# Side-chain edits in a nanobody against SepF

A lone histidine lies near the C-terminus of the cell division protein SepF from Mycoplasmatota. It belongs to a helix that, together with an N-terminal helix and neighbouring strands, formed the site for a 122-residue nanobody (VHH). All structures and binding outcomes reported here came from computation, and none from experiment.

Target sequence: MAKNKKAFDRVEFVLFNDDIDVLKTADKLLEGRPLIVNFEEFDKIEANKILTFLSGVIYALDGEIEQIQDKIFLFATKEDYKDGSLRKFVREHKE

Starting nanobody: EVQLQASGGGLVQAGGSLRLSCAASGSIFRIFEMAWYRQSPGKERELVAKSSASSTKYADSVKGRFTISNDAAKNTVDLQMNSLKPEDTAVYYCNAYVIEDEDELLKIEEVWGQGTQVTVSS

Here is the predicted structure of the unmutated complex.
Amino acid sequence: MAKNKKAFDRVEFVLFNDDIDVLKTADKLLEGRPLIVNFEEFDKIEANKILTFLSGVIYALDGEIEQIQDKIFLFATKEDYKDGSLRKFVREHKE
Amino acid sequence: EVQLQASGGGLVQAGGSLRLSCAASGSIFRIFEMAWYRQSPGKERELVAKSSASSTKYADSVKGRFTISNDAAKNTVDLQMNSLKPEDTAVYYCNAYVIEDEDELLKIEEVWGQGTQVTVSS
Repeated sequence: MAKNKKAFDRVEFVLFNDDIDVLKTADKLLEGRPLIVNFEEFDKIEANKILTFLSGVIYALDGEIEQIQDKIFLFATKEDYKDGSLRKFVREHKE
Repeated sequence: EVQLQASGGGLVQAGGSLRLSCAASGSIFRIFEMAWYRQSPGKERELVAKSSASSTKYADSVKGRFTISNDAAKNTVDLQMNSLKPEDTAVYYCNAYVIEDEDELLKIEEVWGQGTQVTVSS
């Protein structure tokens, strides 16, 4: 855990496309990295399949998924939400 | 490393128009969202308008008078302010959530520009 970092500062952005390995993305979650995942290049059916898989991963980690915008989701654990930085970001970007 | 530069402020009579511009520079993979905030003396900073790829939001006090627009190719966002009123007098701040490419790791950061003064005279 980096000293003085908020959870938001540890977030990685992933623009999903056919070259991105779903299992490698899951490994990032397993290693404790909060993710913002963008599925804009996929249709809704394809995005939902990947979202469903990653939902199972985050659930096992005692985590949550928040939809920020159309096809953009934040994956984070309960621990990540403790410092308030992710909650601030989510609040500012939900309609 | 990412910097926002705001311009276009000034003095204008009530009923007039101004166009603010904000340009982002630095190691930018993508701009996630850009916004304009304003702060009048003795008041808290308030959102004026914000724009992302999928949504645009305006403060109620400026709806129908202000228009936010972006140019992704230039990493700029503009705020066209029409029908200005004395109560629009404030320092206007550009704000962005930007995605940086840092050694092939994409990170998101919040960045603020310097304010630009808008003064609307009666």

Residues are numbered sequentially along each chain, without an antibody numbering scheme. Each trial was made from, and compared with, the best design so far, called the template.

## R30S/I108L

Arg30 in the nanobody's CDR1 formed a salt bridge with target Glu40, while Ile108 in CDR3 lay against target Phe8, Val11, Ile36 and Phe89. With serine and leucine in their places, the design was a much poorer predicted binder and was dropped. It could not be placed reliably on the target. Losing the charge pair or reshaping the hydrophobic contact could each have been responsible.

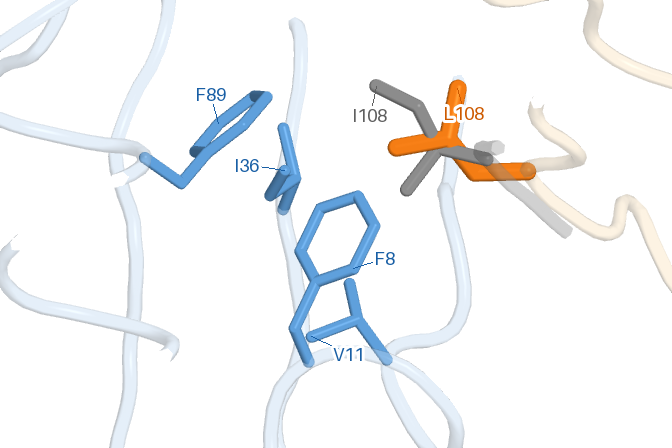
I108L beside target Phe8, Val11, Ile36 and Phe89, with the old side chain gray, the new one orange and target residues blue. Dashes in these pictures mark polar contacts in a single prediction; a bond that most other predictions lack is treated as absent in the text.

## K107Y

Lys107 in CDR3 sat close to the like charge of target Lys5. Predicted binding was essentially unchanged with tyrosine, and the template stayed. The ring only grazed target Val11 and Arg33, while binder Ser54 lost its hydrogen bond to target Gln69 and binder Leu105 left target Glu12. These losses may have offset any relief from repulsion.

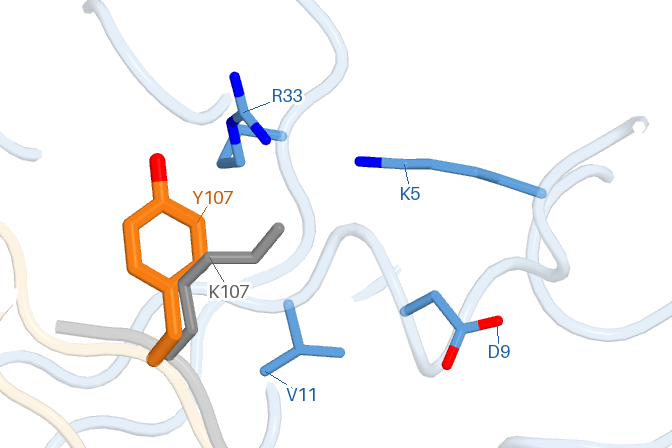
K107Y with target Lys5, Asp9, Val11 and Arg33.

## K50R/S54L

In CDR2, Lys50 hydrogen-bonded to the backbone of target Glu92, and Ser54 to target Gln69. Changing them to arginine and leucine was predicted to weaken binding, and neither was kept. No dependable complex emerged. Leucine's side chain cannot hydrogen-bond and arginine presents its charge differently, so either polar contact may have suffered.

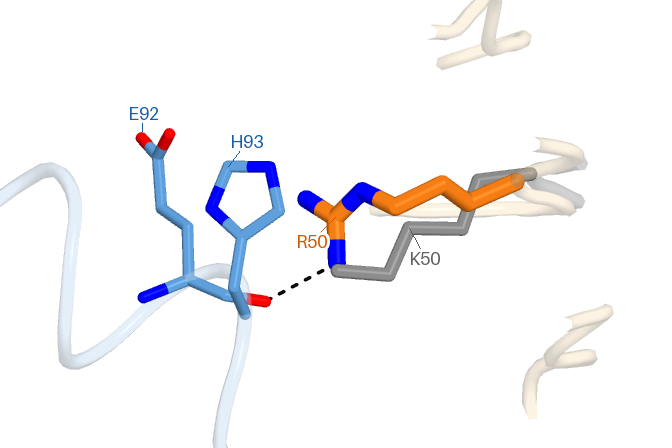
K50R with target Glu92 and His93.

## Y97F/I108L

Tyr97 in CDR3 rested against target Phe8, Phe89 and His93 and hydrogen-bonded to Glu92, while Ile108 shared the phenylalanines and reached Val11 and Ile36. The variant with phenylalanine and leucine came out far behind in the prediction and was discarded. Its position on the target was uncertain. Removing a hydroxyl and moving a methyl branch are modest changes, which suggests an exacting fit for at least one of these residues.

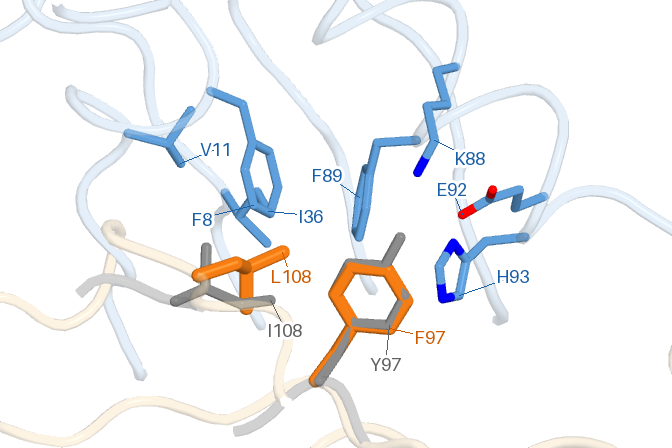
Y97F/I108L laid onto the template's pose, with target Phe8, Val11, Ile36, Lys88, Phe89, Glu92 and His93.

## E33S

Glu33 in CDR1 hydrogen-bonded to target His93. Serine here was predicted to strengthen binding greatly, and this design became the template. Ser33 kept the bond to His93, binder Tyr97 gained one to target Lys88, and binder Lys107 came near the like charge of target Arg33. The contacts do not fully explain so large a gain. Plausibly, a small neutral residue satisfied the histidine without bringing negative charge toward the adjacent target Glu92.

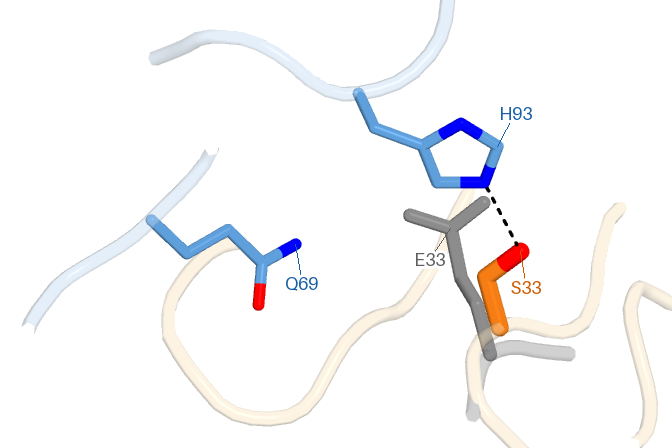
E33S with target Gln69 and His93.

## K107Y with Ser33 in place

In the new template, Lys107 lay near target Lys5 and Arg33 and hydrogen-bonded to the backbone of Asp9. Tyrosine now gave a design expected to be a much weaker binder, so lysine stayed. The model found no trustworthy placement. The Asp9 bond, not evident in the starting design, may explain why the same edit had earlier been neutral.

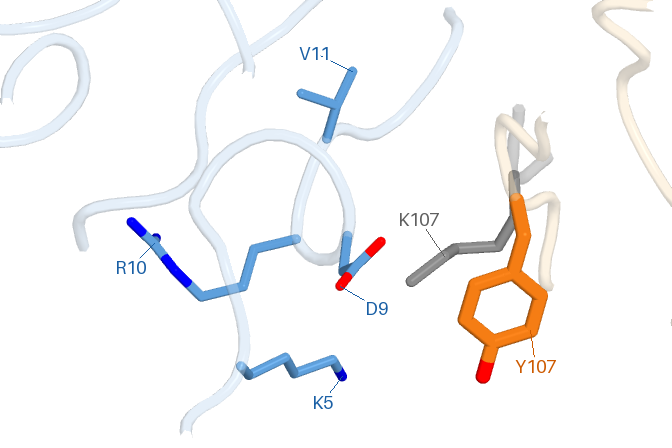
K107Y laid onto the template's pose, with target Lys5, Asp9, Arg10 and Val11.

## R30Y

Arg30 still paired with target Glu40 when it was exchanged for tyrosine. Predicted binding was reduced, and the edit was not retained. Tyr30 leaned on target Phe13 and hydrogen-bonded to Asn38, but these neutral contacts apparently did not repay the lost salt bridge.

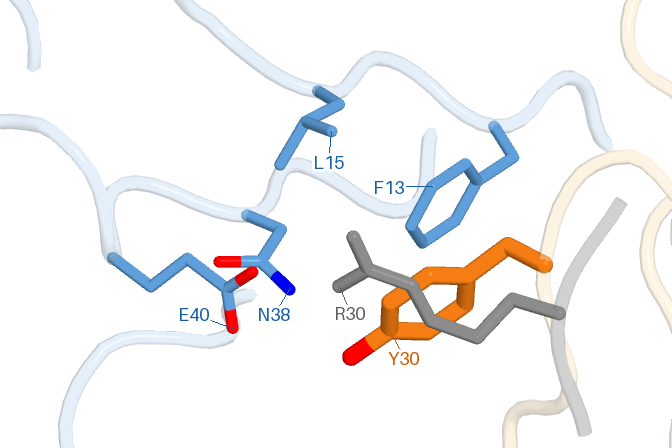
R30Y with target Phe13, Leu15, Asn38 and Glu40.

## R30S/F32L

Both edits fell in CDR1, where Arg30 bridged to target Glu40 and Phe32 nestled among target Phe13, Ile72, Phe89 and His93. The serine and leucine variant was a far poorer predicted binder, leaving the template in place. No reliable binding geometry was obtained. The loop had given up both a charge and an aromatic ring, and their costs could not be separated.

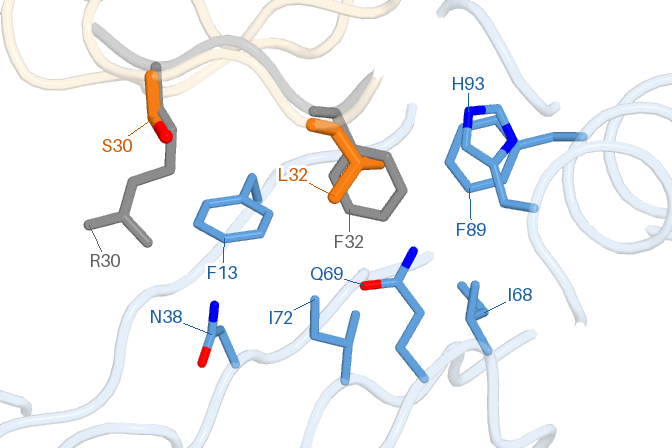
R30S/F32L with target Phe13, Asn38, Ile68, Gln69, Ile72, Phe89 and His93.

## I99L/L106Y

Ile99 and Leu106 in CDR3 both touched target Phe13, and Leu106 also made a backbone-to-backbone hydrogen bond with it. Substituting leucine and tyrosine, respectively, was predicted to weaken binding sharply, and the pair was rejected. The complex was too uncertain to inspect. Altered branching or added bulk may have disturbed the close approach that backbone pairing requires.

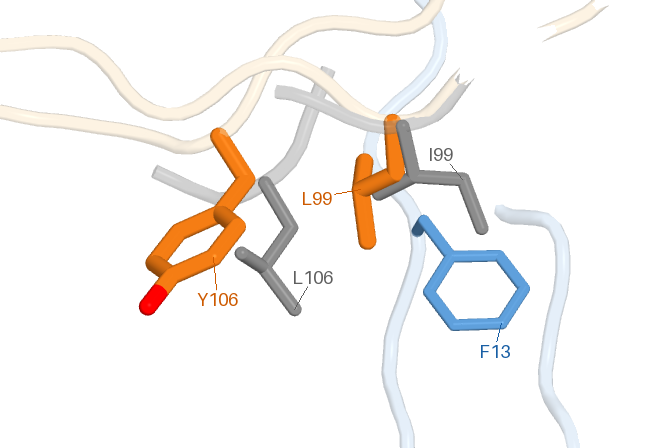
I99L/L106Y laid onto the template's pose, with target Phe13.

## D103S/I108L

Asp103 in CDR3 had no lasting contact with the target, whereas Ile108 met target Phe8, Val11 and Phe89. With serine and leucine, the design came out far behind in the prediction and was set aside. The nanobody shifted, and neither new residue held a steady contact. Hydrogen bonds from binder Ser52, Ser55 and Lys57 to target Gln69, Glu95 and the Lys94 backbone, respectively, disappeared. I108L is the likelier cause, since every variant carrying it fared badly, although it was never tested alone.

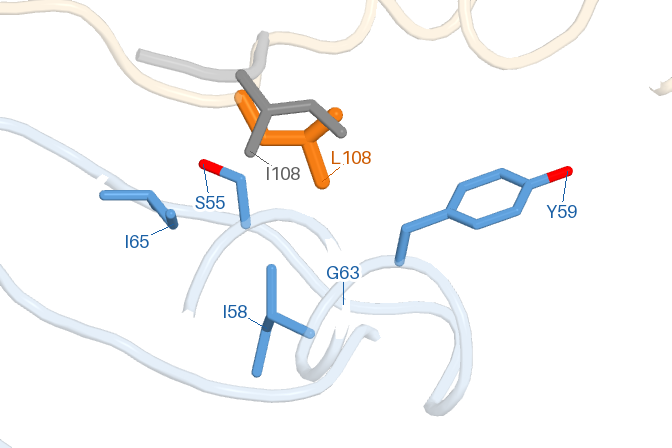
I108L with the old binder laid onto the new pose, beside target Ser55, Ile58, Tyr59, Gly63 and Ile65.

## F32M

Phe32, in contact with target Phe13, Ile72, Phe89 and His93, was replaced by methionine. Predicted binding was greatly reduced, so the template was unchanged. The variant did not settle convincingly on the target. Methionine is hydrophobic but flexible, and probably could not stand in for a broad, flat ring among these largely aromatic neighbours.

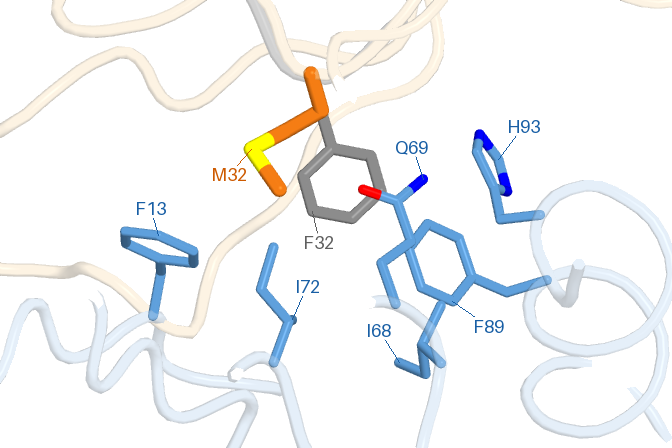
F32M laid onto the template's pose, with target Phe13, Ile68, Gln69, Ile72, Phe89 and His93.

## A53P/L105I

Ala53 in CDR2 made no persistent target contact, and Leu105 in CDR3 lay against target Glu12. The design with proline and isoleucine was a better predicted binder and became the template. Pro53 met target Gln69 and Ile72, while Ile105 kept the Glu12 contact. Binder Ser54 gained hydrogen bonds from its backbone to target Gln69 and to the backbone of target Asp70, and binder Lys50 settled against target Glu92. Binder Ser55 lost its bond to target Glu95, and binder Lys107 moved away from target Lys5. Proline may have stiffened CDR2 in a useful shape, but the credit belongs to the pair.

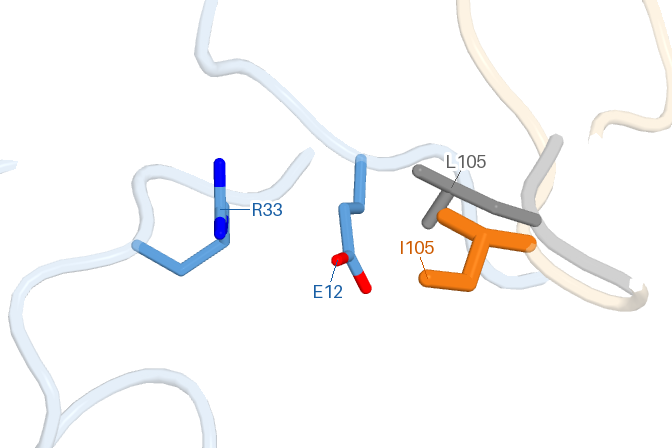
L105I with target Glu12 and Arg33.

## R30Y/I99P

Arg30 held the salt bridge to target Glu40, and Ile99 abutted target Phe13. Tyrosine and proline in these positions were expected to make a far weaker binder, and were not adopted. No credible pose resulted. R30Y had already been unfavourable on an earlier template, and proline may have added to the cost by constraining the CDR3 backbone.

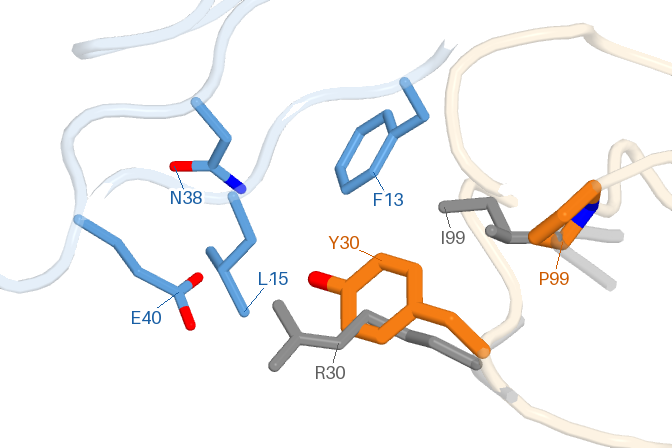
R30Y/I99P laid onto the template's pose, with target Phe13, Leu15, Asn38 and Glu40.

## F32H

Histidine was substituted for Phe32, whose ring adjoined target Phe13, Ile72, Phe89 and His93. This edit was predicted to weaken binding considerably, and phenylalanine remained. His32 reached only Ile72 and Phe89, and binder Ser54 lost its hydrogen bonds to target Gln69 and Asp70. Together with the methionine result, this suggests that the position needs a ring that is both large and nonpolar.

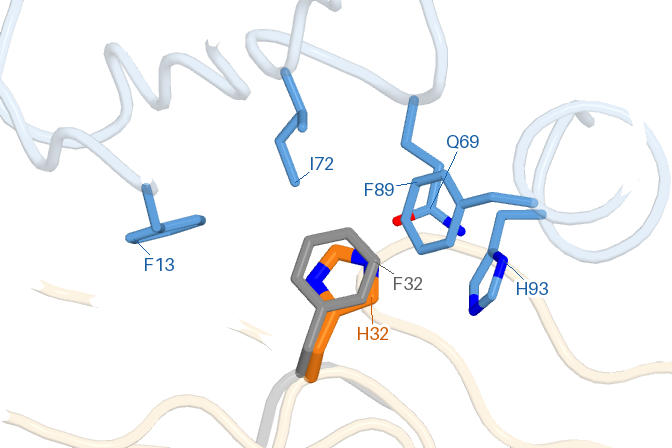
F32H with target Phe13, Gln69, Ile72, Phe89 and His93.

## I99W

Ile99, lying against target Phe13, was changed to tryptophan. The variant fell far behind in the prediction and was not kept. Trp99 touched Phe13 and Ile36, and binder Phe29 also reached Phe13, but binder Phe32 lost Phe13 and binder Ile108 lost Ile36. The large indole seems to have displaced well-fitted neighbours.

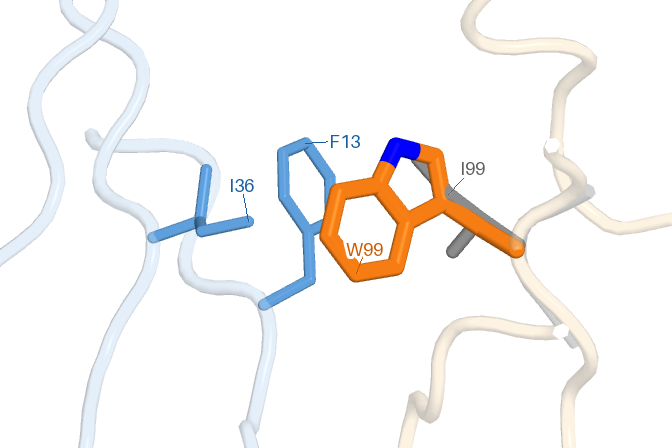
I99W with target Phe13 and Ile36.

## K57L/I99H

Lys57 in CDR2 hydrogen-bonded to the backbone of target Lys94 and lay along Glu95, while Ile99 contacted target Phe13. With leucine and histidine, predicted binding was much reduced, and the template stood. The placement was again unreliable. Either removing an amine beside the target's C-terminus or introducing a polar ring beside Phe13 could account for this.

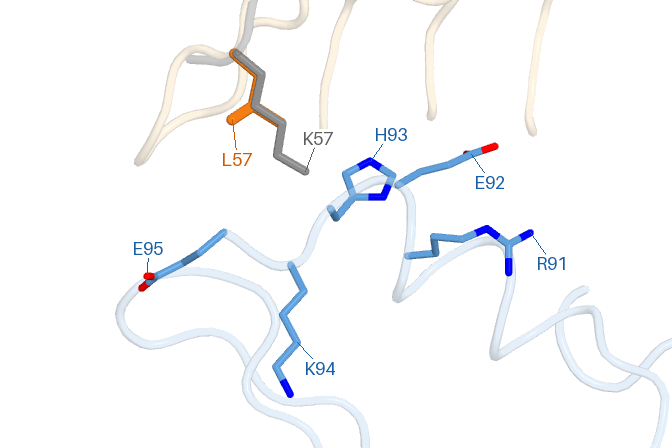
K57L laid onto the template's pose, with target Arg91, Glu92, His93, Lys94 and Glu95.

## The resulting design

The best design carried E33S/A53P/L105I. It was a far better predicted binder than the starting nanobody, and its interface was modelled with confidence.

Final nanobody: EVQLQASGGGLVQAGGSLRLSCAASGSIFRIFSMAWYRQSPGKERELVAKSSPSSTKYADSVKGRFTISNDAAKNTVDLQMNSLKPEDTAVYYCNAYVIEDEDEILKIEEVWGQGTQVTVSS

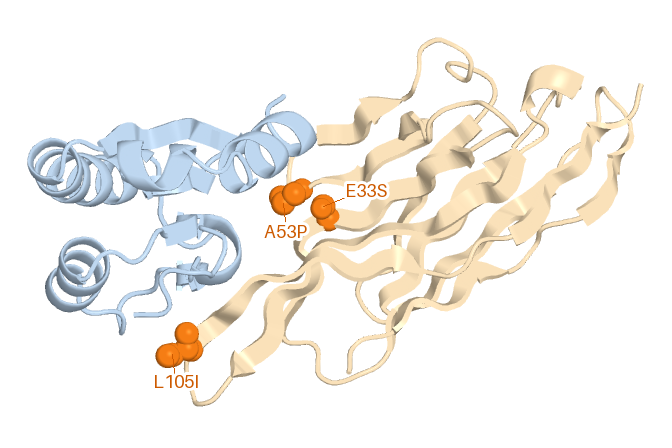
The final complex, with the target pale blue, the binder pale orange and the side chains that differ from the start as orange spheres.

## What this target wants from a binder

The predictions favour a closely fitted hydrophobic centre over target Phe8, Val11, Phe13, Ile36, Ile72 and Phe89. On the binder, this meant phenylalanine at 32, isoleucine at 99 and 108, tyrosine at 97 with its hydroxyl serving target Lys88 and Glu92, and Leu106 pairing its backbone with target Phe13. The evidence is firmest for positions 32 and 99, which were edited singly.

Around that centre, the predictions favour a small neutral hydroxyl at binder position 33 facing target His93, and arginine at 30 facing target Glu40. Pro53 and Ile105 were favoured together, with binder Ser54 bonding to target Gln69 and Asp70. Lysines at binder positions 50, 57 and 107 appear worth keeping, although the first two were changed only in pairs.

The modelled outcomes argue against glutamate at binder position 33, a flexible or polar residue at 32, extra bulk at 99 and, less certainly, leucine at 108. They also caution against trading the Glu40 salt bridge for neutral contacts, or removing Lys107 merely because a like charge lies nearby.